The starting design was a 67-residue helical minibinder directed at an HTH hxlR-type domain-containing protein from Duganella lactea. All structures and binding outcomes described here were computed, not measured.

Target sequence: MARNILSDRLRKLVDAGVLQMQMASDGTSYQEYVLTAQGESLFPVMVALRQWGERHLFAKGERHSVLVDRNTGKAIPQMRPHAVDGAVLPAGRTEVRKVR

Starting design: MTEKEQLKADFEFFMAIADSIFVEGKLTLRRLDELVKEYSGADSKAVARMMGFVFGVEDDDDEEEEQ

The predicted pose of the binder on its target:
């Protein structure tokens, strides 16, 4: 049940061009899912979402995994939008404008 | 389970799937089976919806739910 629902979603991601299927790298005839170039562009979105969850969903002192830079061993700095001049840009200083 | 505890469980499963895809570079069906067992407290329909929203896939909203 759970596996079928998730497998169906993964196939839709293939259809949308986010993932591609290929023969498993272990030489079997089974499938594996890997990112396309389009899908790779979502990595910053995944990082921001992870950072949000780590800040808000774990109890103080609770063990959890951490995403680190493999060269430094340090966690990725908090992702933030910035203005053209480099200042952190809070949501209250943004607006949506239609492009004509 | 409380709604916050359920959100955390769902989020953890979603992130484990995303870690396989983005950090380990692939998600095999064997790995998916392992994750389903490890994250058995998560609601797989909720996780599938998270995948749809985050990755921009049309949401079919399980028609088997009563609408």
């Amino acid at each position: 049940m759970a596996r079928n629902i998730l497998s169906d979603r993964l196939r839709k991601l293939v259809d949308a061009g986010v993932l591609q299927m290929q023969m498993a790298s272990d030489g079997t005839s089974y499938q594996e899912y890997v990112l396309t170039a389009q899908g790779e562009s979502l990595f910053p979105v995944m990082v921001a979402l992870r950072q949000w969850g780590e800040r808000h969903l774990f109890a103080k002192g609770e063990r959890h995994s951490v995403l680190v830079d493999r060269n430094t061993g340090k966690a990725i700095p908090q992702m933030r939008p910035h203005a053209v001049d480099g200042a952190v840009l809070p949501a209250g200083r943004t607006e949506v404008r239609k492009v004509r | 389970m409380t709604e916050k505890e359920q959100l955390k469980a769902d989020f953890e499963f979603f992130m484990a799937i995303a870690d396989s895809i983005f950090v380990e570079g692939k998600l095999t069906l064997r790995r998916l089976d392992e994750l389903v067992k490890e994250y058995s407290g998560a609601d797989s329909k909720a996780v599938a919806r998270m995948m749809g929203f985050v990755f921009g896939v049309e949401d079919d909203d399980d028609e088997e739910e009563e609408q």

The binder's first helix lay along a largely hydrophobic surface, with Phe11, Met15 and Phe22 meeting a stretch of the target from Leu42 to Leu57. In the following loop, binder Leu27 formed a backbone hydrogen bond with Tyr33 in a target strand. The third helix rested against the target's Leu6, Arg9, Leu10 and Leu13. Each variant was compared with the parent sequence, the best design up to that point.

## Variant 1: L27R and F55W

Together, L27R and F55W seemed to diminish predicted affinity severely. The variant could not be placed reliably on the target, so its contacts were unknown. In the parent, Leu27 had touched target Leu10, and Phe55 target Leu13 and Leu42. Putting a charge or a larger ring among these leucines could have been disruptive, and both substitutions were dropped.

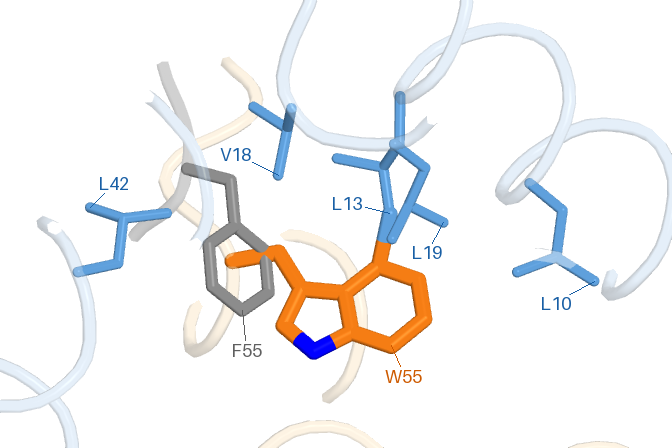
F55W beside target Leu13 and Leu42, with the old side chain gray, the new one orange and target residues blue. Here and below, any dashes link polar atoms that lie close in one sampled model; the text counts only contacts that most of the models share.

## Variant 2: S44K

Evaluating S44K suggested essentially unchanged binding in the model. Ser44, in the third helix, had touched target Ala2 and Leu6; lysine kept only the leucine, while binder Ala48 gained target Ile5. The small shifts may have balanced out, and the parent stood.

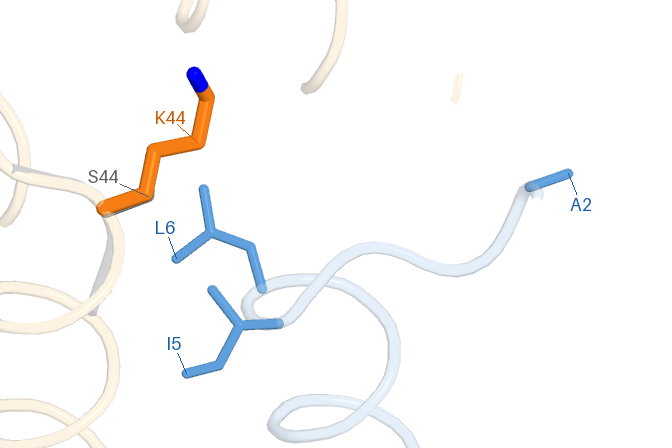
S44K with target Ala2, Ile5 and Leu6.

## Variant 3: F22Y and L27I

With F22Y and L27I adopted, the target was predicted to be held more tightly. Tyr22 kept the phenylalanine's contacts with target Leu35, Leu42, Phe43 and Met46, and added a hydrogen bond to the backbone of target Gly39. A hydroxyl can thus secure a ring without sacrificing its hydrophobic surface. Ile27 preserved the backbone bond and the contact with target Leu10 while also resting against target Tyr33. Either substitution could have helped, and both entered the parent sequence.

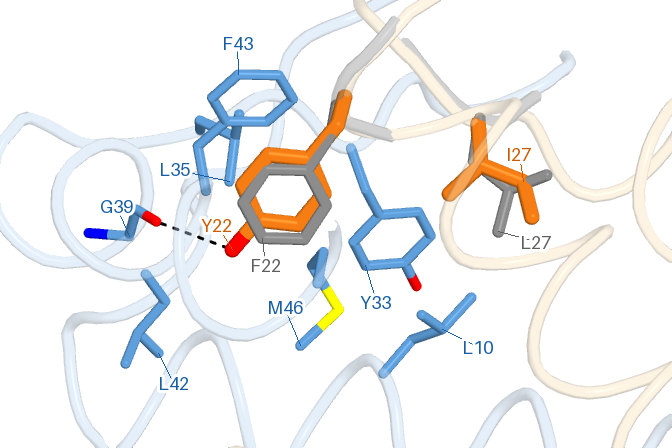
F22Y and L27I with target Leu10, Tyr33, Leu35, Gly39, Phe43 and Met46.

## Variant 4: S44T

S44T seemed to leave predicted affinity intact. Threonine met the same target residues as serine, Ala2 and Leu6, so its extra methyl group apparently added little. It was not retained.

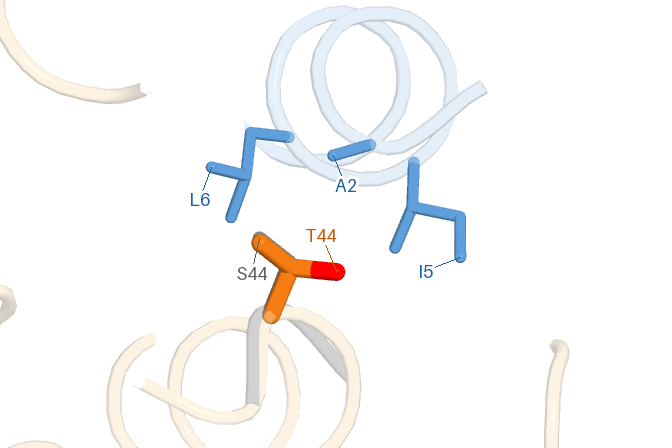
S44T near target Ala2 and Leu6.

## Variant 5: I21L

Modelling I21L suggested better binding to the target. Both side chains, late in the first helix, lay against target Leu19 and Leu35, so their partners did not explain the gain. Leucine branches farther from the backbone and generally suits helices better, which may have improved the fit. Elsewhere, binder Glu12 gained a hydrogen bond to target His64, and binder Lys8 lost target Leu57. Leu21 was carried forward.

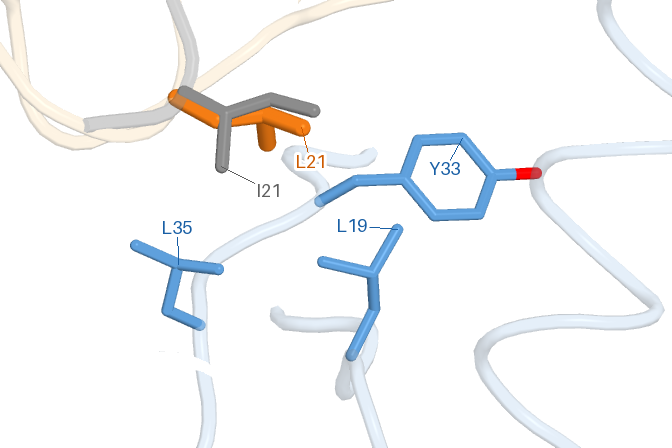
I21L with target Leu19, Tyr33 and Leu35.

## Variant 6: L29E

With L29E in place, the target was expected to be held about as tightly. Leu29, in the second helix, had leaned on target Arg3 and Tyr33, whereas glutamate hydrogen-bonded to target Ser7 and Tyr33. The polar bonds may simply have replaced the value of the lost packing. The parent was unchanged.

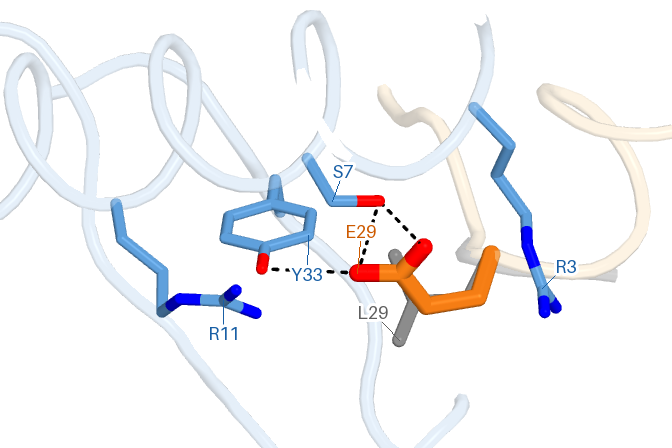
L29E among target Arg3, Ser7, Arg11 and Tyr33.

## Variant 7: M51L

M51L appeared to preserve computed affinity. Met51, in the third helix, had reached target Arg9 and Leu10. The shorter leucine kept only Arg9, and binder Ile27 also lost Leu10. An aliphatic replacement was evidently tolerated despite these losses, but methionine stayed.

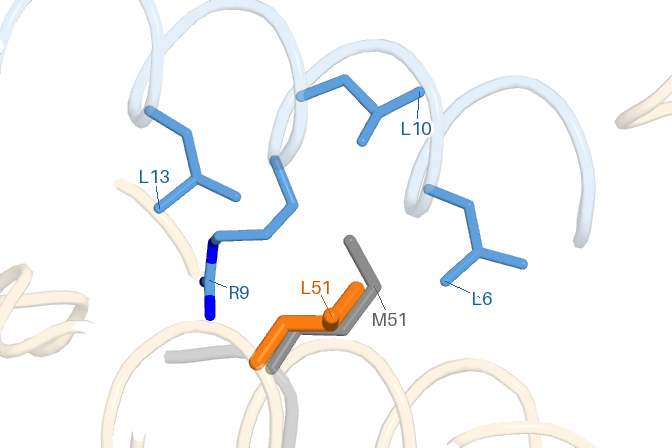
M51L facing target Leu6, Arg9, Leu10 and Leu13.

## Variant 8: I27L and L29I

Calculations on I27L with L29I suggested unchanged binding. Restoring Leu27 removed the side-chain contact with target Tyr33 but preserved the backbone bond. Ile29 gave up packing against target Arg3 and Tyr33 and formed a backbone hydrogen bond with target Gln31. Position 27 apparently accepted either isomer, although compensation between the substitutions was possible. Neither was kept.

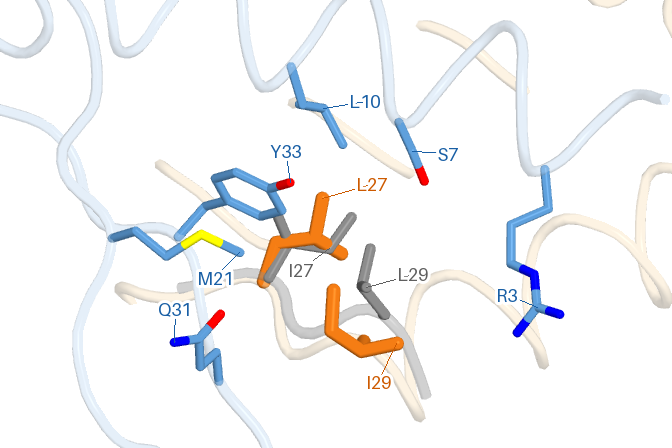
I27L and L29I with target Arg3, Leu10, Gln31 and Tyr33.

## Variant 9: A18V and D33E

Given A18V and D33E, the binder was predicted to hold the target equally tightly. Ala18, in the first helix, had only grazed target Met46, and valine made fuller contact. Glu33, in the second helix, maintained the aspartate's salt bridge to target Arg3 and added packing against it. The extra contact brought no evident benefit, and the parent remained.

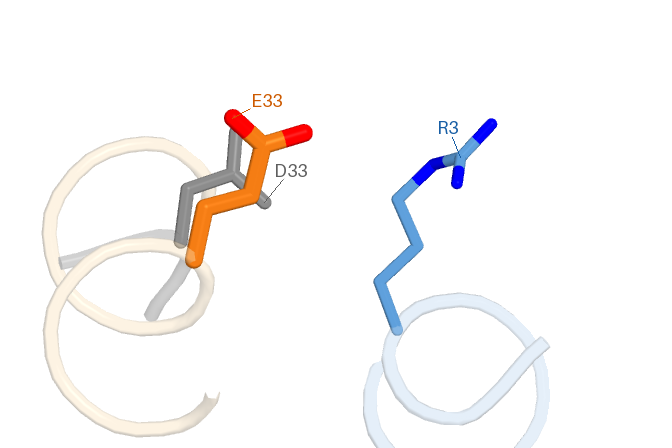
D33E beside target Arg3.

## Variant 10: A18Y and R49T

A18Y with R49T seemed to lower predicted affinity. Tyr18 reached target Met46, as valine had, while neither arginine nor threonine at binder position 49 engaged the target consistently. The large ring may have fitted poorly, or the β-branched threonine may have weakened the third helix. The contacts did not settle the matter, and the pair was discarded.

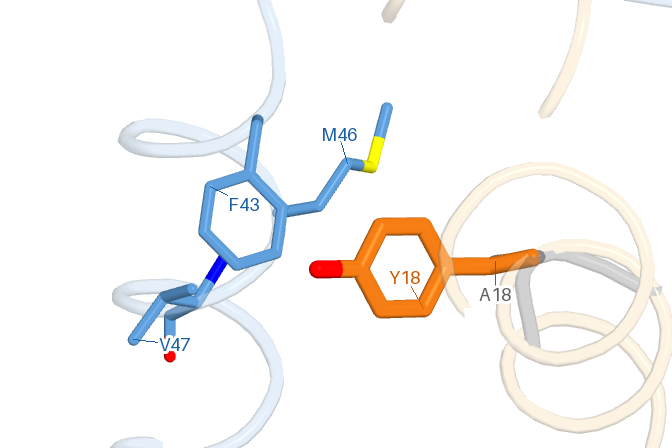
A18Y near target Phe43, Met46 and Val47.

## Variant 11: K26T

Assessing K26T suggested no real change in modelled binding. Threonine still touched target Glu32 from the binder's loop but could not reproduce the lysine's salt bridge. That ion pair was probably worth little, as is common where water competes for the charges. Lys26 stayed in the parent.

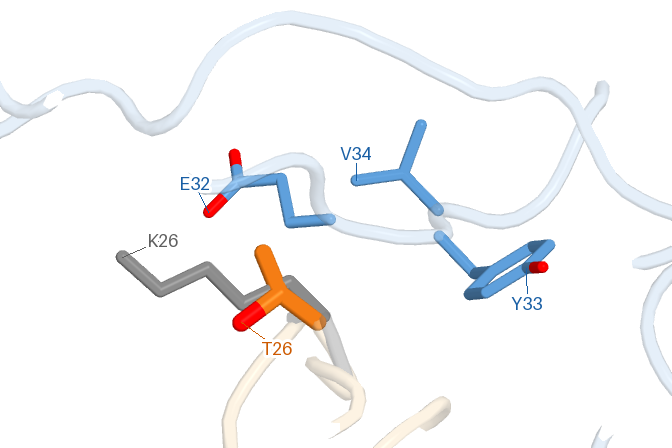
K26T alongside target Glu32, Tyr33 and Val34.

## Variant 12: L29E and S44E

When L29E and S44E were combined, the target was predicted to be held more tightly. Glu29 again hydrogen-bonded to target Ser7 and Tyr33, this time also packing against the ring. Glu44 touched target Leu6 but lost Ala2, and binder Asp33 lost its salt bridge to target Arg3.

Because L29E alone had been neutral in the same parent, the gain seemed to require Glu44, by itself or in concert with Glu29. Its contacts offered no explanation, although added negative charge might have suited this arginine-rich end of the target. Both substitutions joined the parent sequence.

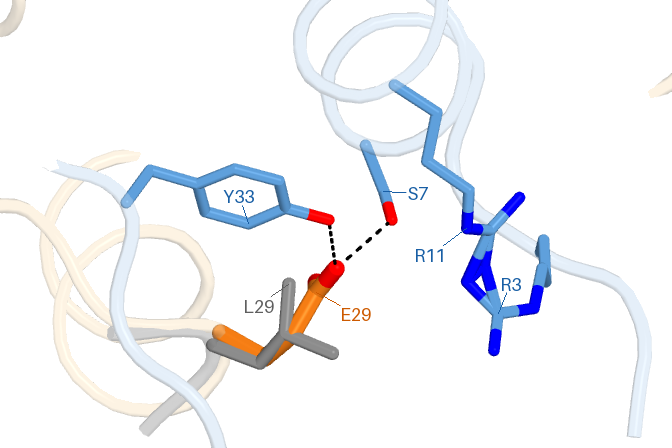
L29E with target Arg3, Ser7, Arg11 and Tyr33.

## Variant 13: D61Y

D61Y seemed to leave computed affinity where it was. Asp61, in the binder's acidic final segment, had no lasting partner on the target, whereas tyrosine lay against target Lys12. This peripheral contact apparently contributed little, and it was not adopted.

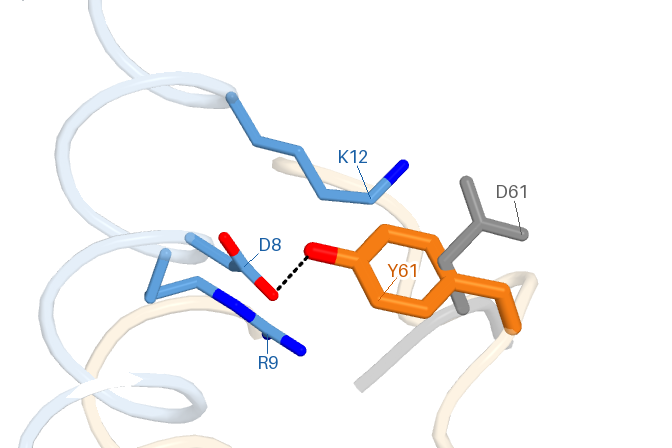
D61Y near target Asp8, Arg9 and Lys12.

## Variant 14: D19E and E65D

Modelling D19E with E65D suggested poorer binding. Glu19 retained the first helix's salt bridge to target Arg50, and binder position 65, in the tail, made no persistent contact in either form. The contacts therefore did not account for the decline. A longer side chain might have made the bridge less favorable, but this was not tested separately. Both substitutions were set aside.

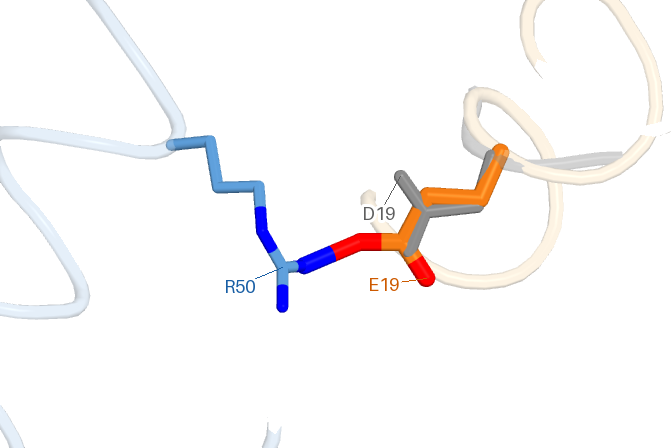
D19E opposite target Arg50.

## Variant 15: A48G and M51Q

With A48G and M51Q, the target was expected to be held far more weakly. Ala48 had touched target Ile5 and Arg9, with a backbone hydrogen bond to the latter; glycine scarcely reached Arg9. Gln51 only brushed target Arg9 and Leu13, losing the methionine's contact with Leu10. Binder Val47 also lost target Leu6.

Glycine tends to destabilize helices, and glutamine brings a polar amide where leucine had been tolerated. Either could have loosened the third helix from its hydrophobic seat, and the variant was rejected.

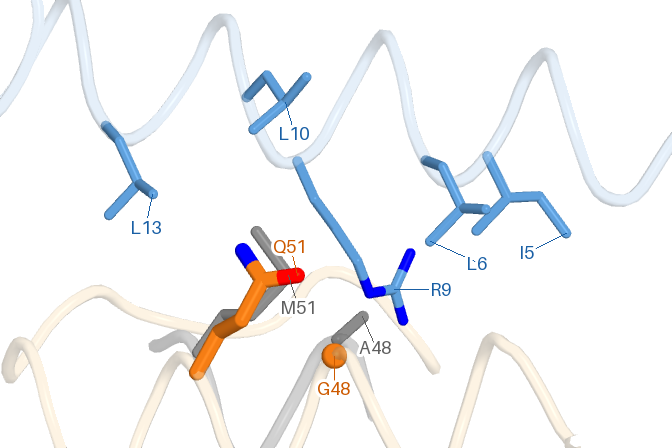
A48G and M51Q facing target Ile5, Leu6, Arg9, Leu10 and Leu13.

## Variant 16: D62E

D62E appeared to leave predicted affinity intact. Neither acid at this position near the binder's end held on to the target, so an extra methylene presumably had little to affect. The parent was retained.

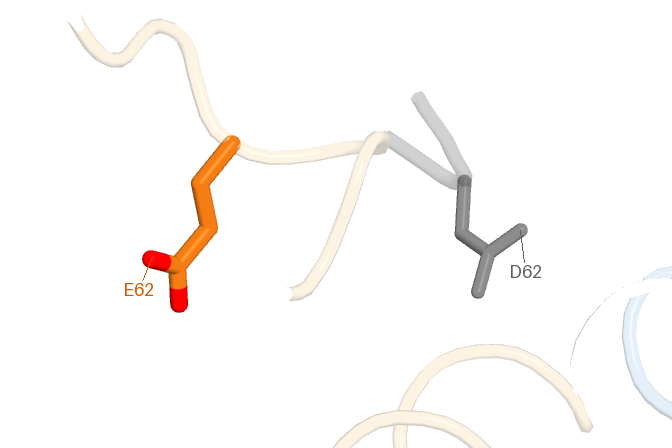
D62E, with the old binder superimposed on the new pose and no target residue near enough to draw.

## Variant 17: K26P and L32M

Evaluating K26P with L32M suggested much poorer binding in the model. Pro26 touched target Glu32 and Val34 but lacked the salt bridge. Met32, in the second helix, kept target Leu6 and exchanged Ser7 for Leu10, while binder Glu29 lost both hydrogen bonds.

Threonine had given up the same salt bridge without penalty, so that loss was an unlikely cause. Proline may have constrained the loop beside the backbone pairing, or methionine may have shifted the second helix. Neither was carried forward.

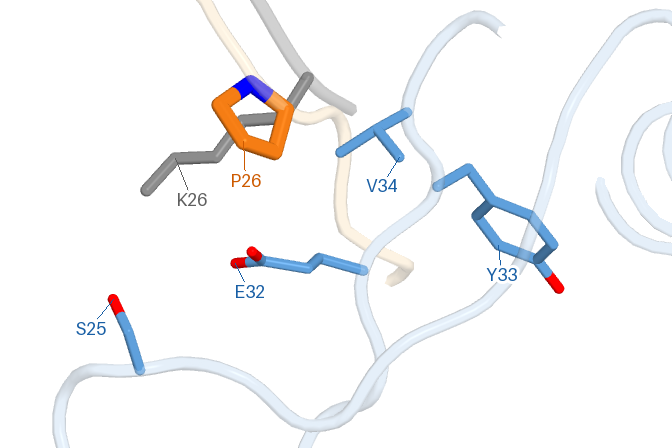
K26P with target Ser25, Glu32, Tyr33 and Val34.

## Variant 18: F13D and I17F

Carrying F13D and I17F, the binder was predicted to hold the target much more weakly. Phe13, in the first helix, had covered target Leu6, and aspartate abandoned that contact. Phe17 reached target Leu10, where isoleucine had lacked a regular partner, but binder Ile27 lost its packing against target Tyr33 and binder Glu29 its bond to target Ser7. A charge near the leucine patch, crowding by the new ring, or both could have been responsible. The parent stood.

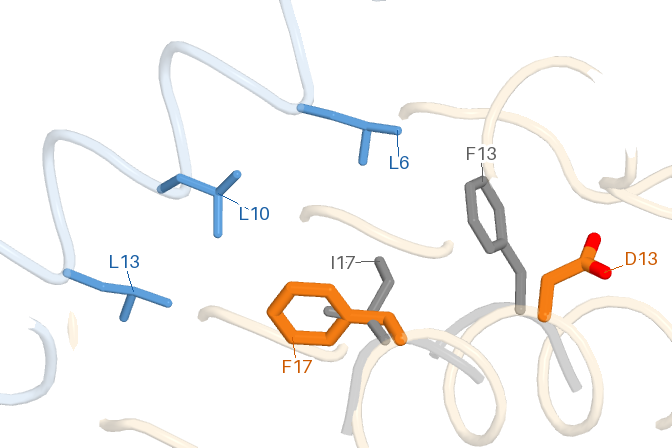
F13D and I17F with target Leu6, Leu10 and Leu13.

## Variant 19: M15F and I27F

M15F with I27F seemed to leave computed affinity about the same. Phe15 extended the methionine's contact with target Arg50 to Met46 and Leu49. Phe27 kept target Leu10 and Tyr33, including the backbone bond. Both rings were apparently accommodated, but the broader contact brought no net gain, and they were not retained.

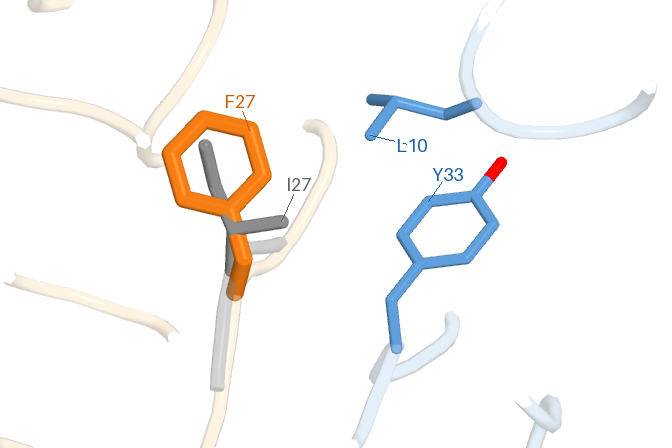
I27F beside target Leu10 and Tyr33.

## What the predictions favored

The best design was variant 12, which combined I21L, F22Y, L27I, L29E and S44E. It was predicted to bind far better than the starting design, with a confidently modelled interface.

Final design: MTEKEQLKADFEFFMAIADSLYVEGKITERRLDELVKEYSGADEKAVARMMGFVFGVEDDDDEEEEQ

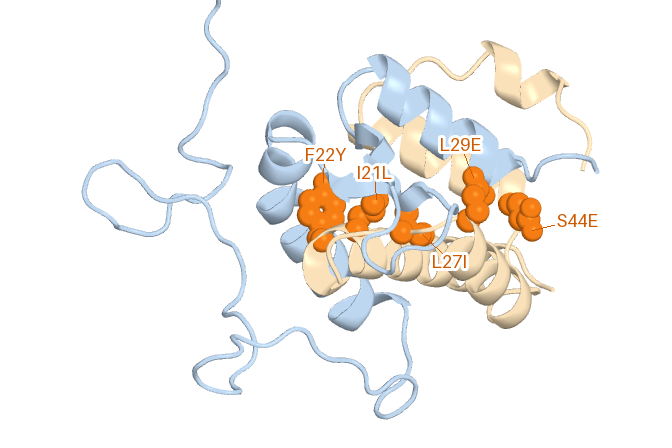
The final complex, with the target pale blue, the binder pale orange and the side chains that differ from the start as orange spheres.

The predictions favored hydrophobic coverage of the target, supported by a few polar bonds. On the binder's first helix, Leu21 suited target Leu19 and Leu35, and Tyr22 offered a ring to the patch around target Phe43 and a hydroxyl to the backbone of target Gly39. Phe11, never varied, covered target Leu49 and Leu57, while Asp19 paired with target Arg50. Binder position 27 accepted leucine, isoleucine or phenylalanine, each preserving the backbone bond to target Tyr33.

The target's surface from Ile5 to Leu13 was best served by nonpolar binder residues: Phe13, Leu32, Ala48, methionine or leucine at 51, and Phe55. Glutamates at binder positions 29 and 44 were favored as a pair. The salt bridge from Lys26 seemed dispensable, and substitutions at 61 and 62 made little difference.

The predictions argued most strongly against variants that brought charged or polar groups to the hydrophobic positions 13, 27 and 51, greater bulk to 17 or 55, glycine to 48, or proline to 26 along with methionine to 32. These all came in pairs, so the warnings applied to the combinations and left the individual causes uncertain.